# Designing a nanobody against a putative quinol monooxygenase

The target is a putative quinol monooxygenase from an unclassified Bradyrhizobium.

Target sequence: MPEDLDPNYGDERMTTKRPLRRCAVIAVLMSINLMGIQKAVAAYQAPINDTGVRVVAVLKAKPGLEDDTKKALLSVAQESRQEDGCVRYEINQPADDPSVFVFYEVWRSRADLNAHFEKPYFKAVADRLGALLVQPADLKILEPVRP

Starting nanobody, numbered sequentially along the chain: QVQLVESGGGSVQAGGSLRLSCAASGNVSSISTFGWFRQAPGKEREGVAALFLIINYPYYADSVKGRFTVSLDNAKNTVYLQMNSLKPEDTALYYCAARLKGVYSSDTWNQDDYYWGQGTQVTVSA

Co-folded model of the target and the binder:
Amino acid sequence: MPEDLDPNYGDERMTTKRPLRRCAVIAVLMSINLMGIQKAVAAYQAPINDTGVRVVAVLKAKPGLEDDTKKALLSVAQESRQEDGCVRYEINQPADDPSVFVFYEVWRSRADLNAHFEKPYFKAVADRLGALLVQPADLKILEPVRP
Amino acid sequence: QVQLVESGGGSVQAGGSLRLSCAASGNVSSISTFGWFRQAPGKEREGVAALFLIINYPYYADSVKGRFTVSLDNAKNTVYLQMNSLKPEDTALYYCAARLKGVYSSDTWNQDDYYWGQGTQVTVSA
Repeated sequence: MPEDLDPNYGDERMTTKRPLRRCAVIAVLMSINLMGIQKAVAAYQAPINDTGVRVVAVLKAKPGLEDDTKKALLSVAQESRQEDGCVRYEINQPADDPSVFVFYEVWRSRADLNAHFEKPYFKAVADRLGALLVQPADLKILEPVRP
Repeated sequence: QVQLVESGGGSVQAGGSLRLSCAASGNVSSISTFGWFRQAPGKEREGVAALFLIINYPYYADSVKGRFTVSLDNAKNTVYLQMNSLKPEDTALYYCAARLKGVYSSDTWNQDDYYWGQGTQVTVSA
């Protein structure tokens, strides 16, 4: 039974013990770093939904109607953000042109975007926008670029 | 009041294409939506495509998605329906329609919301 202390005990255990202890510390640190990197990557990717629909729209108010247009658009944004299908709804302006409004929107699905356009509050503002804008909104419906 | 005149109907073999036109006149500035509807023999009239003008956004019936395209020429007040990959089941009388500003119905296909053209026949043979 001397071989029950086995030829593997001294060689593999000692070799395994020493490299495994250093590898275990390195692996624990690498696992912590990997976990942090994966969380950072997931957080970085969380706003991008592969099934979601993005909208970019550019609107230009008629001269003198910038404030009325702004009020109308802010009311739409407030209601739009309450819709279950609305993931993101941003209105921005060029720093040097108060007549221009740029929308960036993310919707959960194309069906949710279509339902949004059918809302009475949206149509009411859309009717008003016809008198406020120099031309129809420049609207692009976008999908994420996929690998 | 708005007047709508369709043209471009005709006969085509399955797999072919047609382009329908609809010239709008009268109070065209009051239009918020152009629509295309169709009625096959013995069937009820159904929605095909609609274009929301303020956002230039098209709707399509599921049966025509990917084959039909609605567009507008603002200078001519003319809406088009490009119909590709036509099938025998697309055979119908096609109507141009317009919905005016102030209509807040939640149903794009609610026919009571629309003013109507006279229709143009499309026939697709097998």

All structures and binding changes here come from computer predictions, not laboratory measurements.

## I54N/I55E

What happens when two neighboring CDR2 isoleucines turn polar?

Result: I54N/I55E is expected to be a much weaker binder, so the starting design remains the template. I54 packs against the target's A126 and L129, and I55 against its F117, F122 and L139. The mutant cannot be placed reliably, plausibly because an amide and a charged carboxylate are costly to bury on this hydrophobic patch.

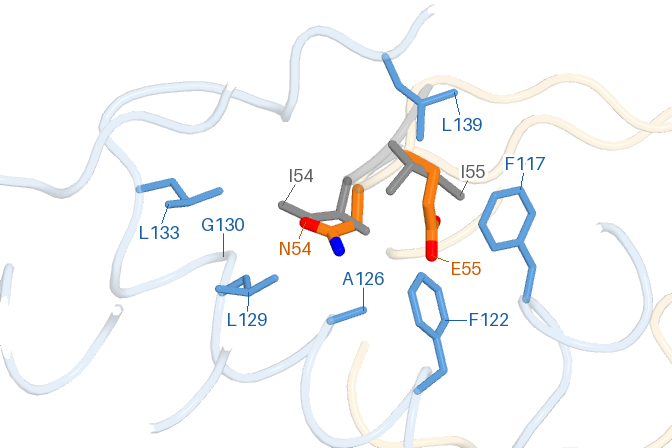
I54N/I55E near the target's F117, F122 and L129, with old side chains gray, new ones orange and target residues blue. Throughout, dashed lines are the polar contacts of just the one model drawn; some don't hold up in repeat predictions, and the text doesn't count them.

## K101H/D107K

Suppose CDR3 gives up one lysine and acquires another?

Result: Predicted affinity decreases sharply for K101H/D107K. In the template, K101 lies against the target's D127, while D107 only grazes its E118 and K123. No dependable pose emerges. Histidine may lack the reach and charge that suit D127, but either change could be responsible.

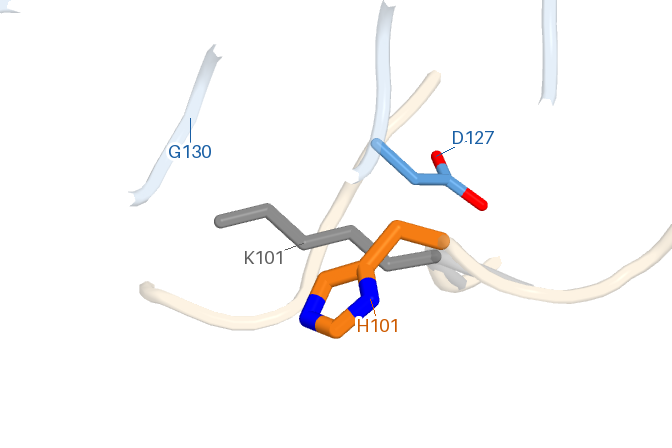
K101H beside the target's D127 and G130.

## Y57I/Y104L

Can aliphatic side chains stand in for tyrosines in CDR2 and CDR3?

Result: Y57I/Y104L is predicted to diminish binding. Y57 hydrogen-bonds to the target's R110 and N114 and packs on its F117 and I141. Y104 rests on the target's K123 and A124 and hydrogen-bonds to D127. The mutant's pose is uncertain, and neither replacement offers a ring or a hydroxyl.

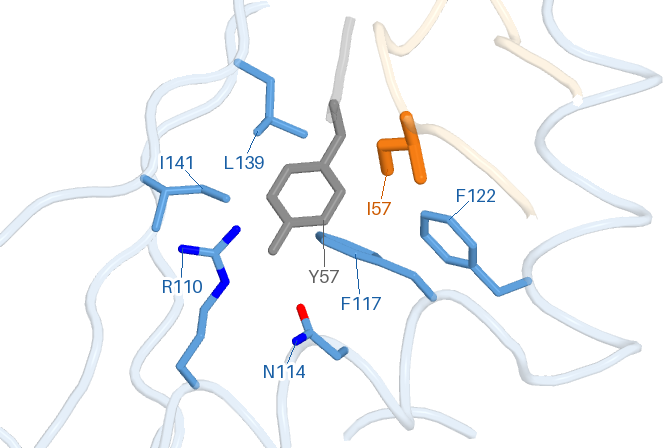
Y57I among the target's R110, N114, F117 and I141.

## Y57R

How does arginine fare at CDR2 position 57?

Result: Y57R is predicted to destabilize the complex severely. With no reliable pose, we reason from the tyrosine's surroundings. Arginine can donate hydrogen bonds, but it probably covers the target's F117 and I141 less well and brings a positive charge near its R110.

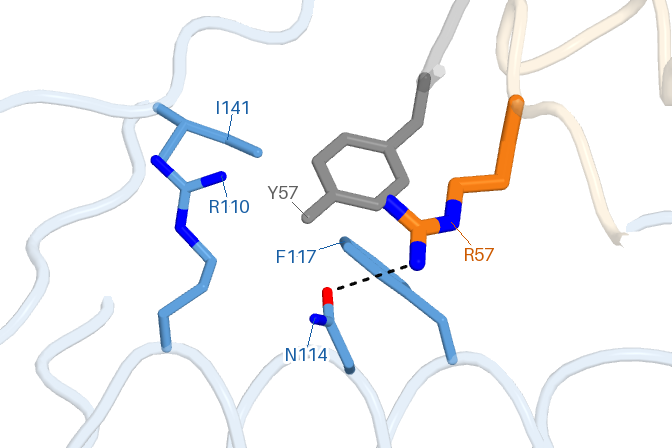
Y57R with the target's R110, N114 and F117.

## G102D/Y104T

What about aspartate and threonine in the middle of CDR3?

Result: Predicted affinity decreases with G102D/Y104T. The backbone of G102 and the side chain of Y104 both hydrogen-bond to the target's D127 in the template. The mutant's placement is unresolved. Aspartate could repel D127, and threonine is probably too short to do the tyrosine's job.

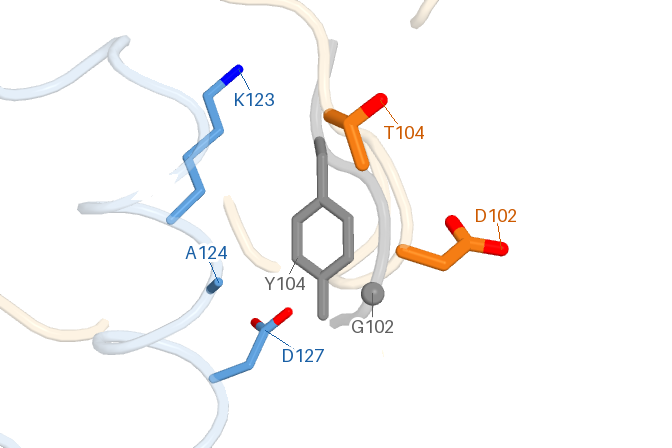
G102D/Y104T near the target's K123, A124 and D127.

## I54Y/Y59R

What if CDR2 takes a tyrosine at 54 and an arginine at 59?

Result: I54Y/Y59R is expected to be a much stronger binder and becomes the template. I54 contacted the target's A126 and L129 and made a backbone-to-backbone hydrogen bond with A137. Y54 instead packs on the target's F122, K123 and A126 and hydrogen-bonds to the backbone of F117.

R59 keeps Y59's packing on the target's N114, but not its hydrogen bond or its contact with F117. The binder's V103 gains a backbone hydrogen bond to the target's K123, while I55 leaves the target's L139. This mutant cannot tell us which change deserves the credit.

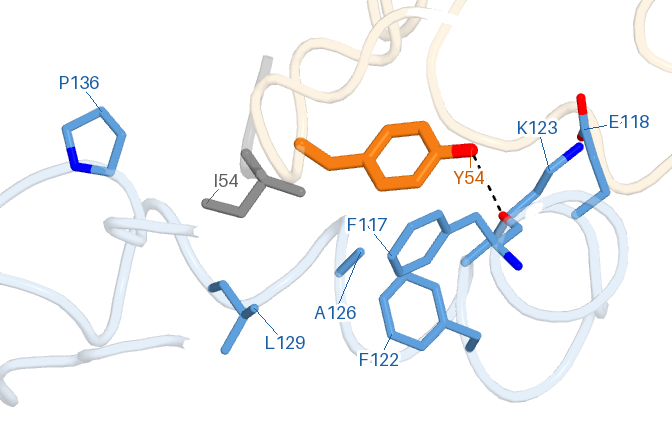
I54Y with the target's F117, F122, K123 and A126.

## R59Y/Y104T

Now restore tyrosine at 59 and put threonine at 104: what follows?

Result: R59Y/Y104T is predicted to diminish binding greatly. Y59 adds the target's R110 to the N114 contact that R59 made. T104, however, holds no steady contact, whereas Y104 engaged the target's P120, K123, A124 and D127.

The binder's K101 and G102 also let go of D127, and Y57 loses its hydrogen bond to the target's N114, which the binder's F52 and T108 now contact. Y104 may help anchor CDR3, although the reversion could also contribute.

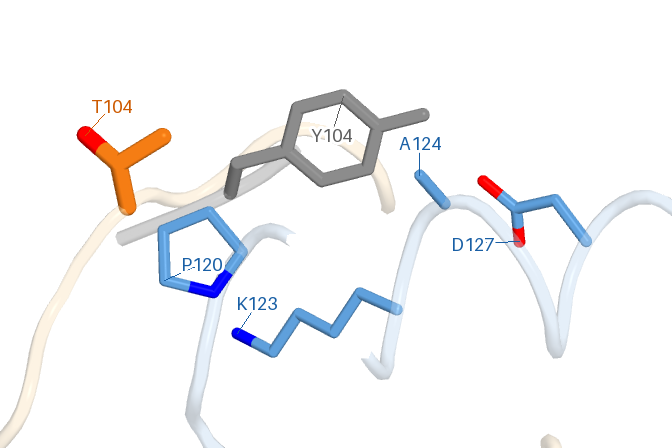
Y104T beside the target's P120, K123, A124 and D127.

## Y57P/Y104F

Do proline at 57 and phenylalanine at 104 suit these loops?

Result: Y57P/Y104F is expected to be a far weaker binder, with no trustworthy pose. Y57 now covers the target's L113, F117 and I141 and hydrogen-bonds to N114. Proline removes the aromatic ring and restricts the backbone. F104 keeps its ring but lacks the hydroxyl for the target's D127.

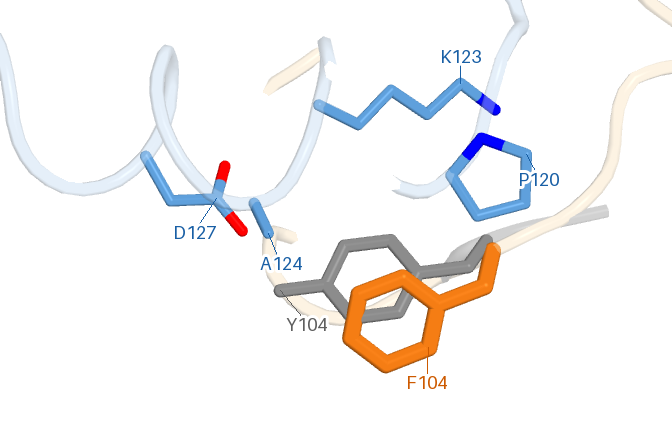
Y104F near the target's P120, K123 and D127.

## Y57P/S106T

And if the same proline is paired with threonine at CDR3 position 106?

Result: Predicted affinity falls steeply for Y57P/S106T, and the binding mode is unclear. S106 only brushes the target's E118, so the loss of Y57's packing and hydrogen bond is the likelier cause.

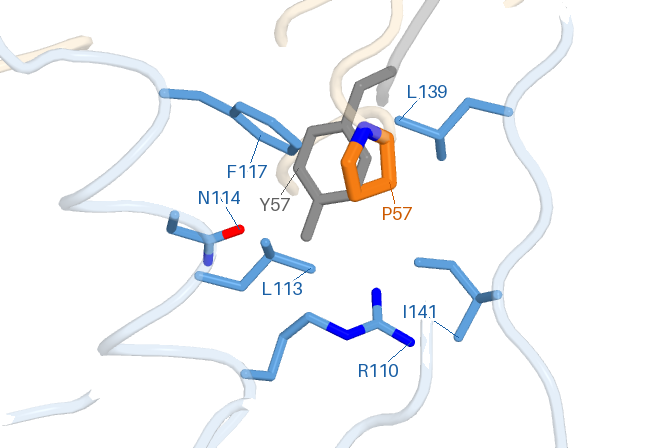
Y57P among the target's L113, N114, F117 and I141.

## Y54F/I55R

How does CDR2 respond to phenylalanine at 54 and arginine at 55?

Result: Y54F/I55R is predicted to destabilize the complex markedly. Phenylalanine cannot make Y54's side-chain hydrogen bond to the target's F117 backbone, and arginine puts a charge where I55 meets F117 and F122. No convincing pose is found. Both charged replacements at 55 accompany losses, though neither is tested alone.

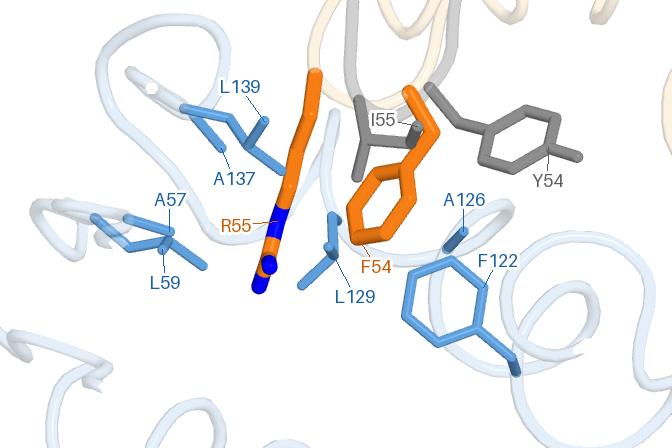
Y54F/I55R near the target's F122, A126, L129 and L139.

## S106T

What does one extra methyl group at 106 do by itself?

Result: S106T is predicted to boost binding and is carried forward. Like serine, threonine hardly touches the target's E118, so local contacts do not explain the gain. The pose shifts, however. The binder's Y54 leaves the target's F117 backbone, F122 and A126, settles on L129 and G130, and forms a backbone-to-backbone hydrogen bond with A137. The branched threonine may act indirectly by shaping CDR3.

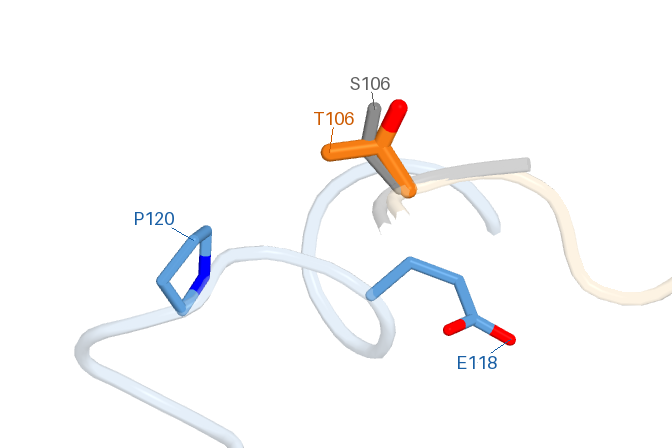
S106T beside the target's E118 and P120.

## Y57N/R59T

Can smaller polar residues serve at 57 and 59?

Result: Y57N/R59T is expected to be a considerably weaker binder. Both template residues contact the target's N114, and Y57 also covers its L113 and F117. The mutant has no credible pose. Its side chains can hydrogen-bond, but are probably too short to fill this space.

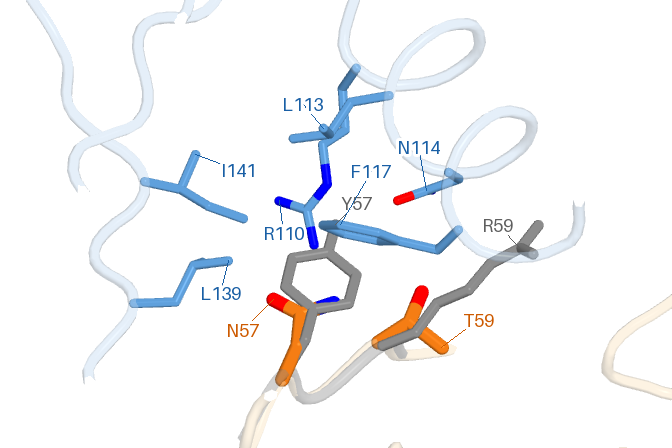
Y57N/R59T near the target's L113, N114 and F117.

## R99Y/D107Y

What if two charged CDR3 residues become tyrosines?

Result: Predicted affinity decreases greatly with R99Y/D107Y, and the pose is undetermined. R99 sits near the target's like-charged K123, but in this template it also forms a salt bridge with E118, which D107 just skims. Losing that bridge or crowding the loop with two rings could explain the drop.

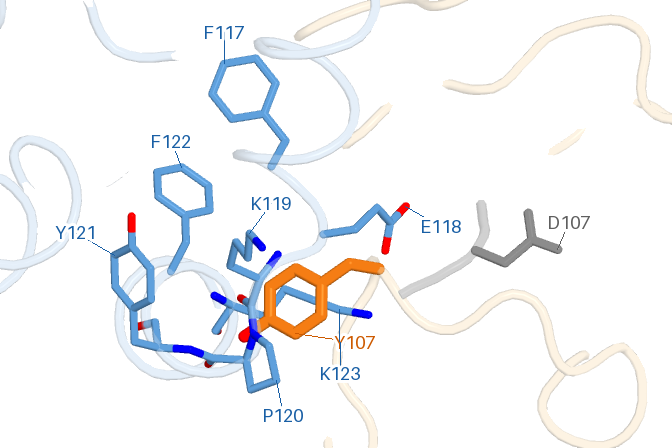
D107Y with the target's E118, P120 and K123.

## Y54I

What happens if position 54 returns to isoleucine?

Result: Y54I is predicted to stabilize the complex and becomes the template. I54 keeps Y54's contacts with the target's L129 and G130 and the backbone bond to A137, and adds A126 and L133. The binder's Y104 also regains its hydrogen bond to the target's D127.

A compact, branched side chain seems to fit this hydrophobic site better in the current pose. The earlier gain from I54Y/Y59R may therefore owe much to R59, though that change is not isolated.

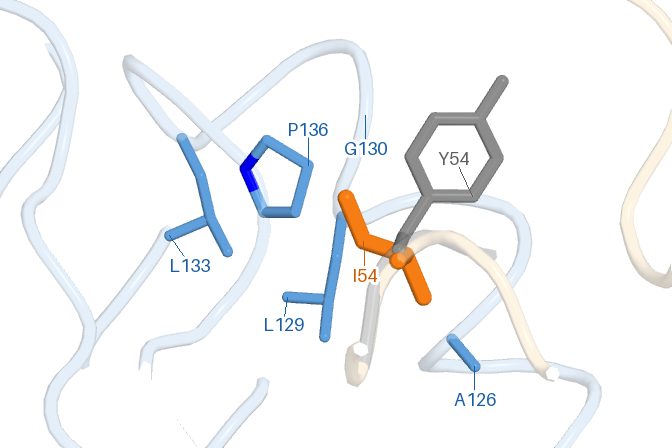
Y54I among the target's A126, L129, G130 and L133.

## K101H

How does histidine at 101 behave without a second change?

Result: K101H is predicted to diminish binding substantially, leaving no reliable pose. Here the loss belongs to this position alone. Lysine's long, positive side chain probably complements the target's acidic D127 in a way that a shorter, mostly neutral histidine cannot.

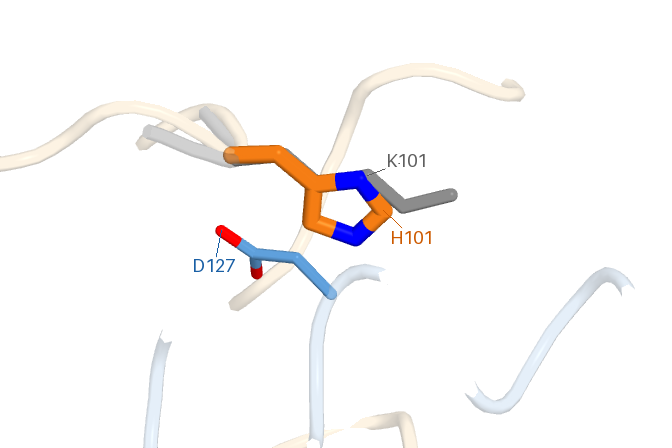
K101H next to the target's D127.

## Y57R/D107E

What comes of arginine at 57 together with glutamate at 107?

Result: Y57R/D107E is expected to be a much weaker binder, of uncertain orientation. In this template, Y57 hydrogen-bonds to the target's R110 and N114 and packs on L113, F117 and I141, while D107 makes only glancing contact with E118. Since Y57R alone brought a large loss earlier, it is the main suspect.

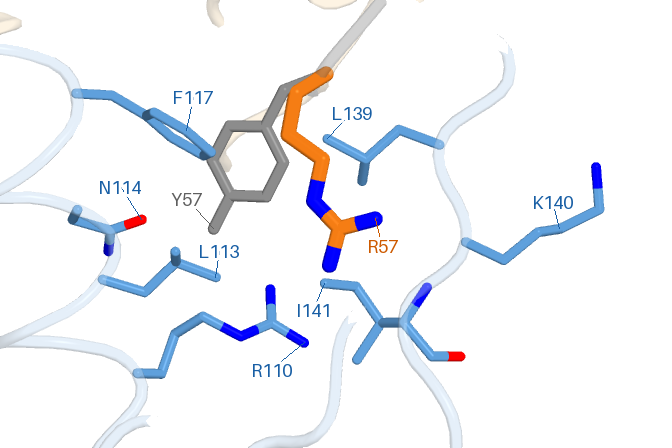
Y57R near the target's R110, L113, F117 and I141.

## S105K/D107N

Suppose CDR3 gains a positive charge and sheds a negative one?

Result: Predicted affinity increases with S105K/D107N, and both changes join the template. K105 has no steady contact, whereas the S105 backbone hydrogen-bonded to the target's K123. N107 lightly touches the target's E118, as D107 did, and now K123 too.

Elsewhere, the binder's R59 takes over the salt bridge to E118 from R99. Its F52 moves from E118 onto the target's F122 and A126, and its Y57 loses the target's I141. A more positive loop may sit better near E118, but neither change can be credited separately.

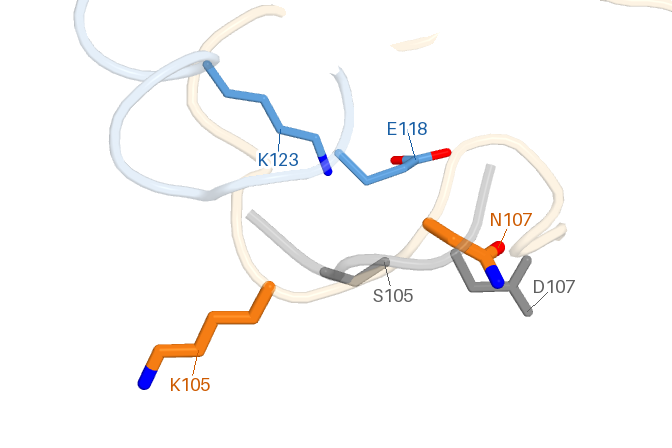
S105K/D107N beside the target's E118 and K123.

## Y57R

How does arginine at 57 fare in this template?

Result: Y57R is again predicted to destabilize the complex severely, with no dependable pose. It removes the tyrosine that packs on the target's L113 and F117 and hydrogen-bonds to N114, a combination that no replacement tried appears to match.

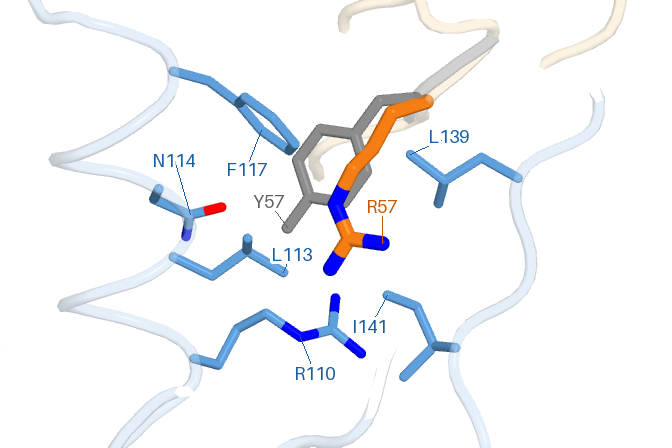
Y57R with the target's L113, N114 and F117.

## What this target wants from a binder

The best design carries Y59R/S105K/S106T/D107N. It has a confidently modelled interface and is expected to be a much stronger binder than the starting nanobody.

Final sequence: QVQLVESGGGSVQAGGSLRLSCAASGNVSSISTFGWFRQAPGKEREGVAALFLIINYPRYADSVKGRFTVSLDNAKNTVYLQMNSLKPEDTALYYCAARLKGVYKTNTWNQDDYYWGQGTQVTVSA

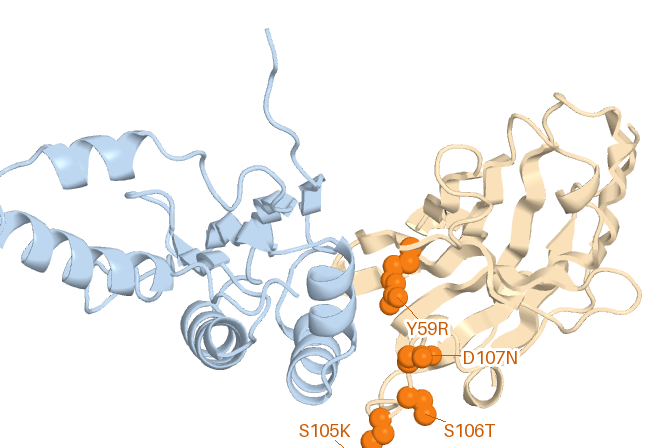
The final complex, with the target pale blue, the binder pale orange and side chains that differ from the start as orange spheres.

In CDR2, the predictions favor hydrophobic F52, I54 and I55 over the target's F117, F122, A126, L129 and L133, with the I54 backbone bonded to A137. They favor tyrosine at 57, supplying a ring for the target's L113 and F117 and a hydrogen bond to N114. Arginine at 59 pairs with the target's E118.

In CDR3, they favor K101, G102 and Y104 around the target's D127, with the Y104 ring against P120, K123 and A124. The binder's T108 hydrogen-bonds to the target's E118, and the backbone of T106 to K123. K105 and N107 are favored as a pair, despite making little direct contact.

The clearest changes to avoid are Y57R and K101H, each predicted to be very costly alone. Charge at 55, any replacement of Y104, G102D and R99Y also look unfavorable, though that evidence comes only from double mutants.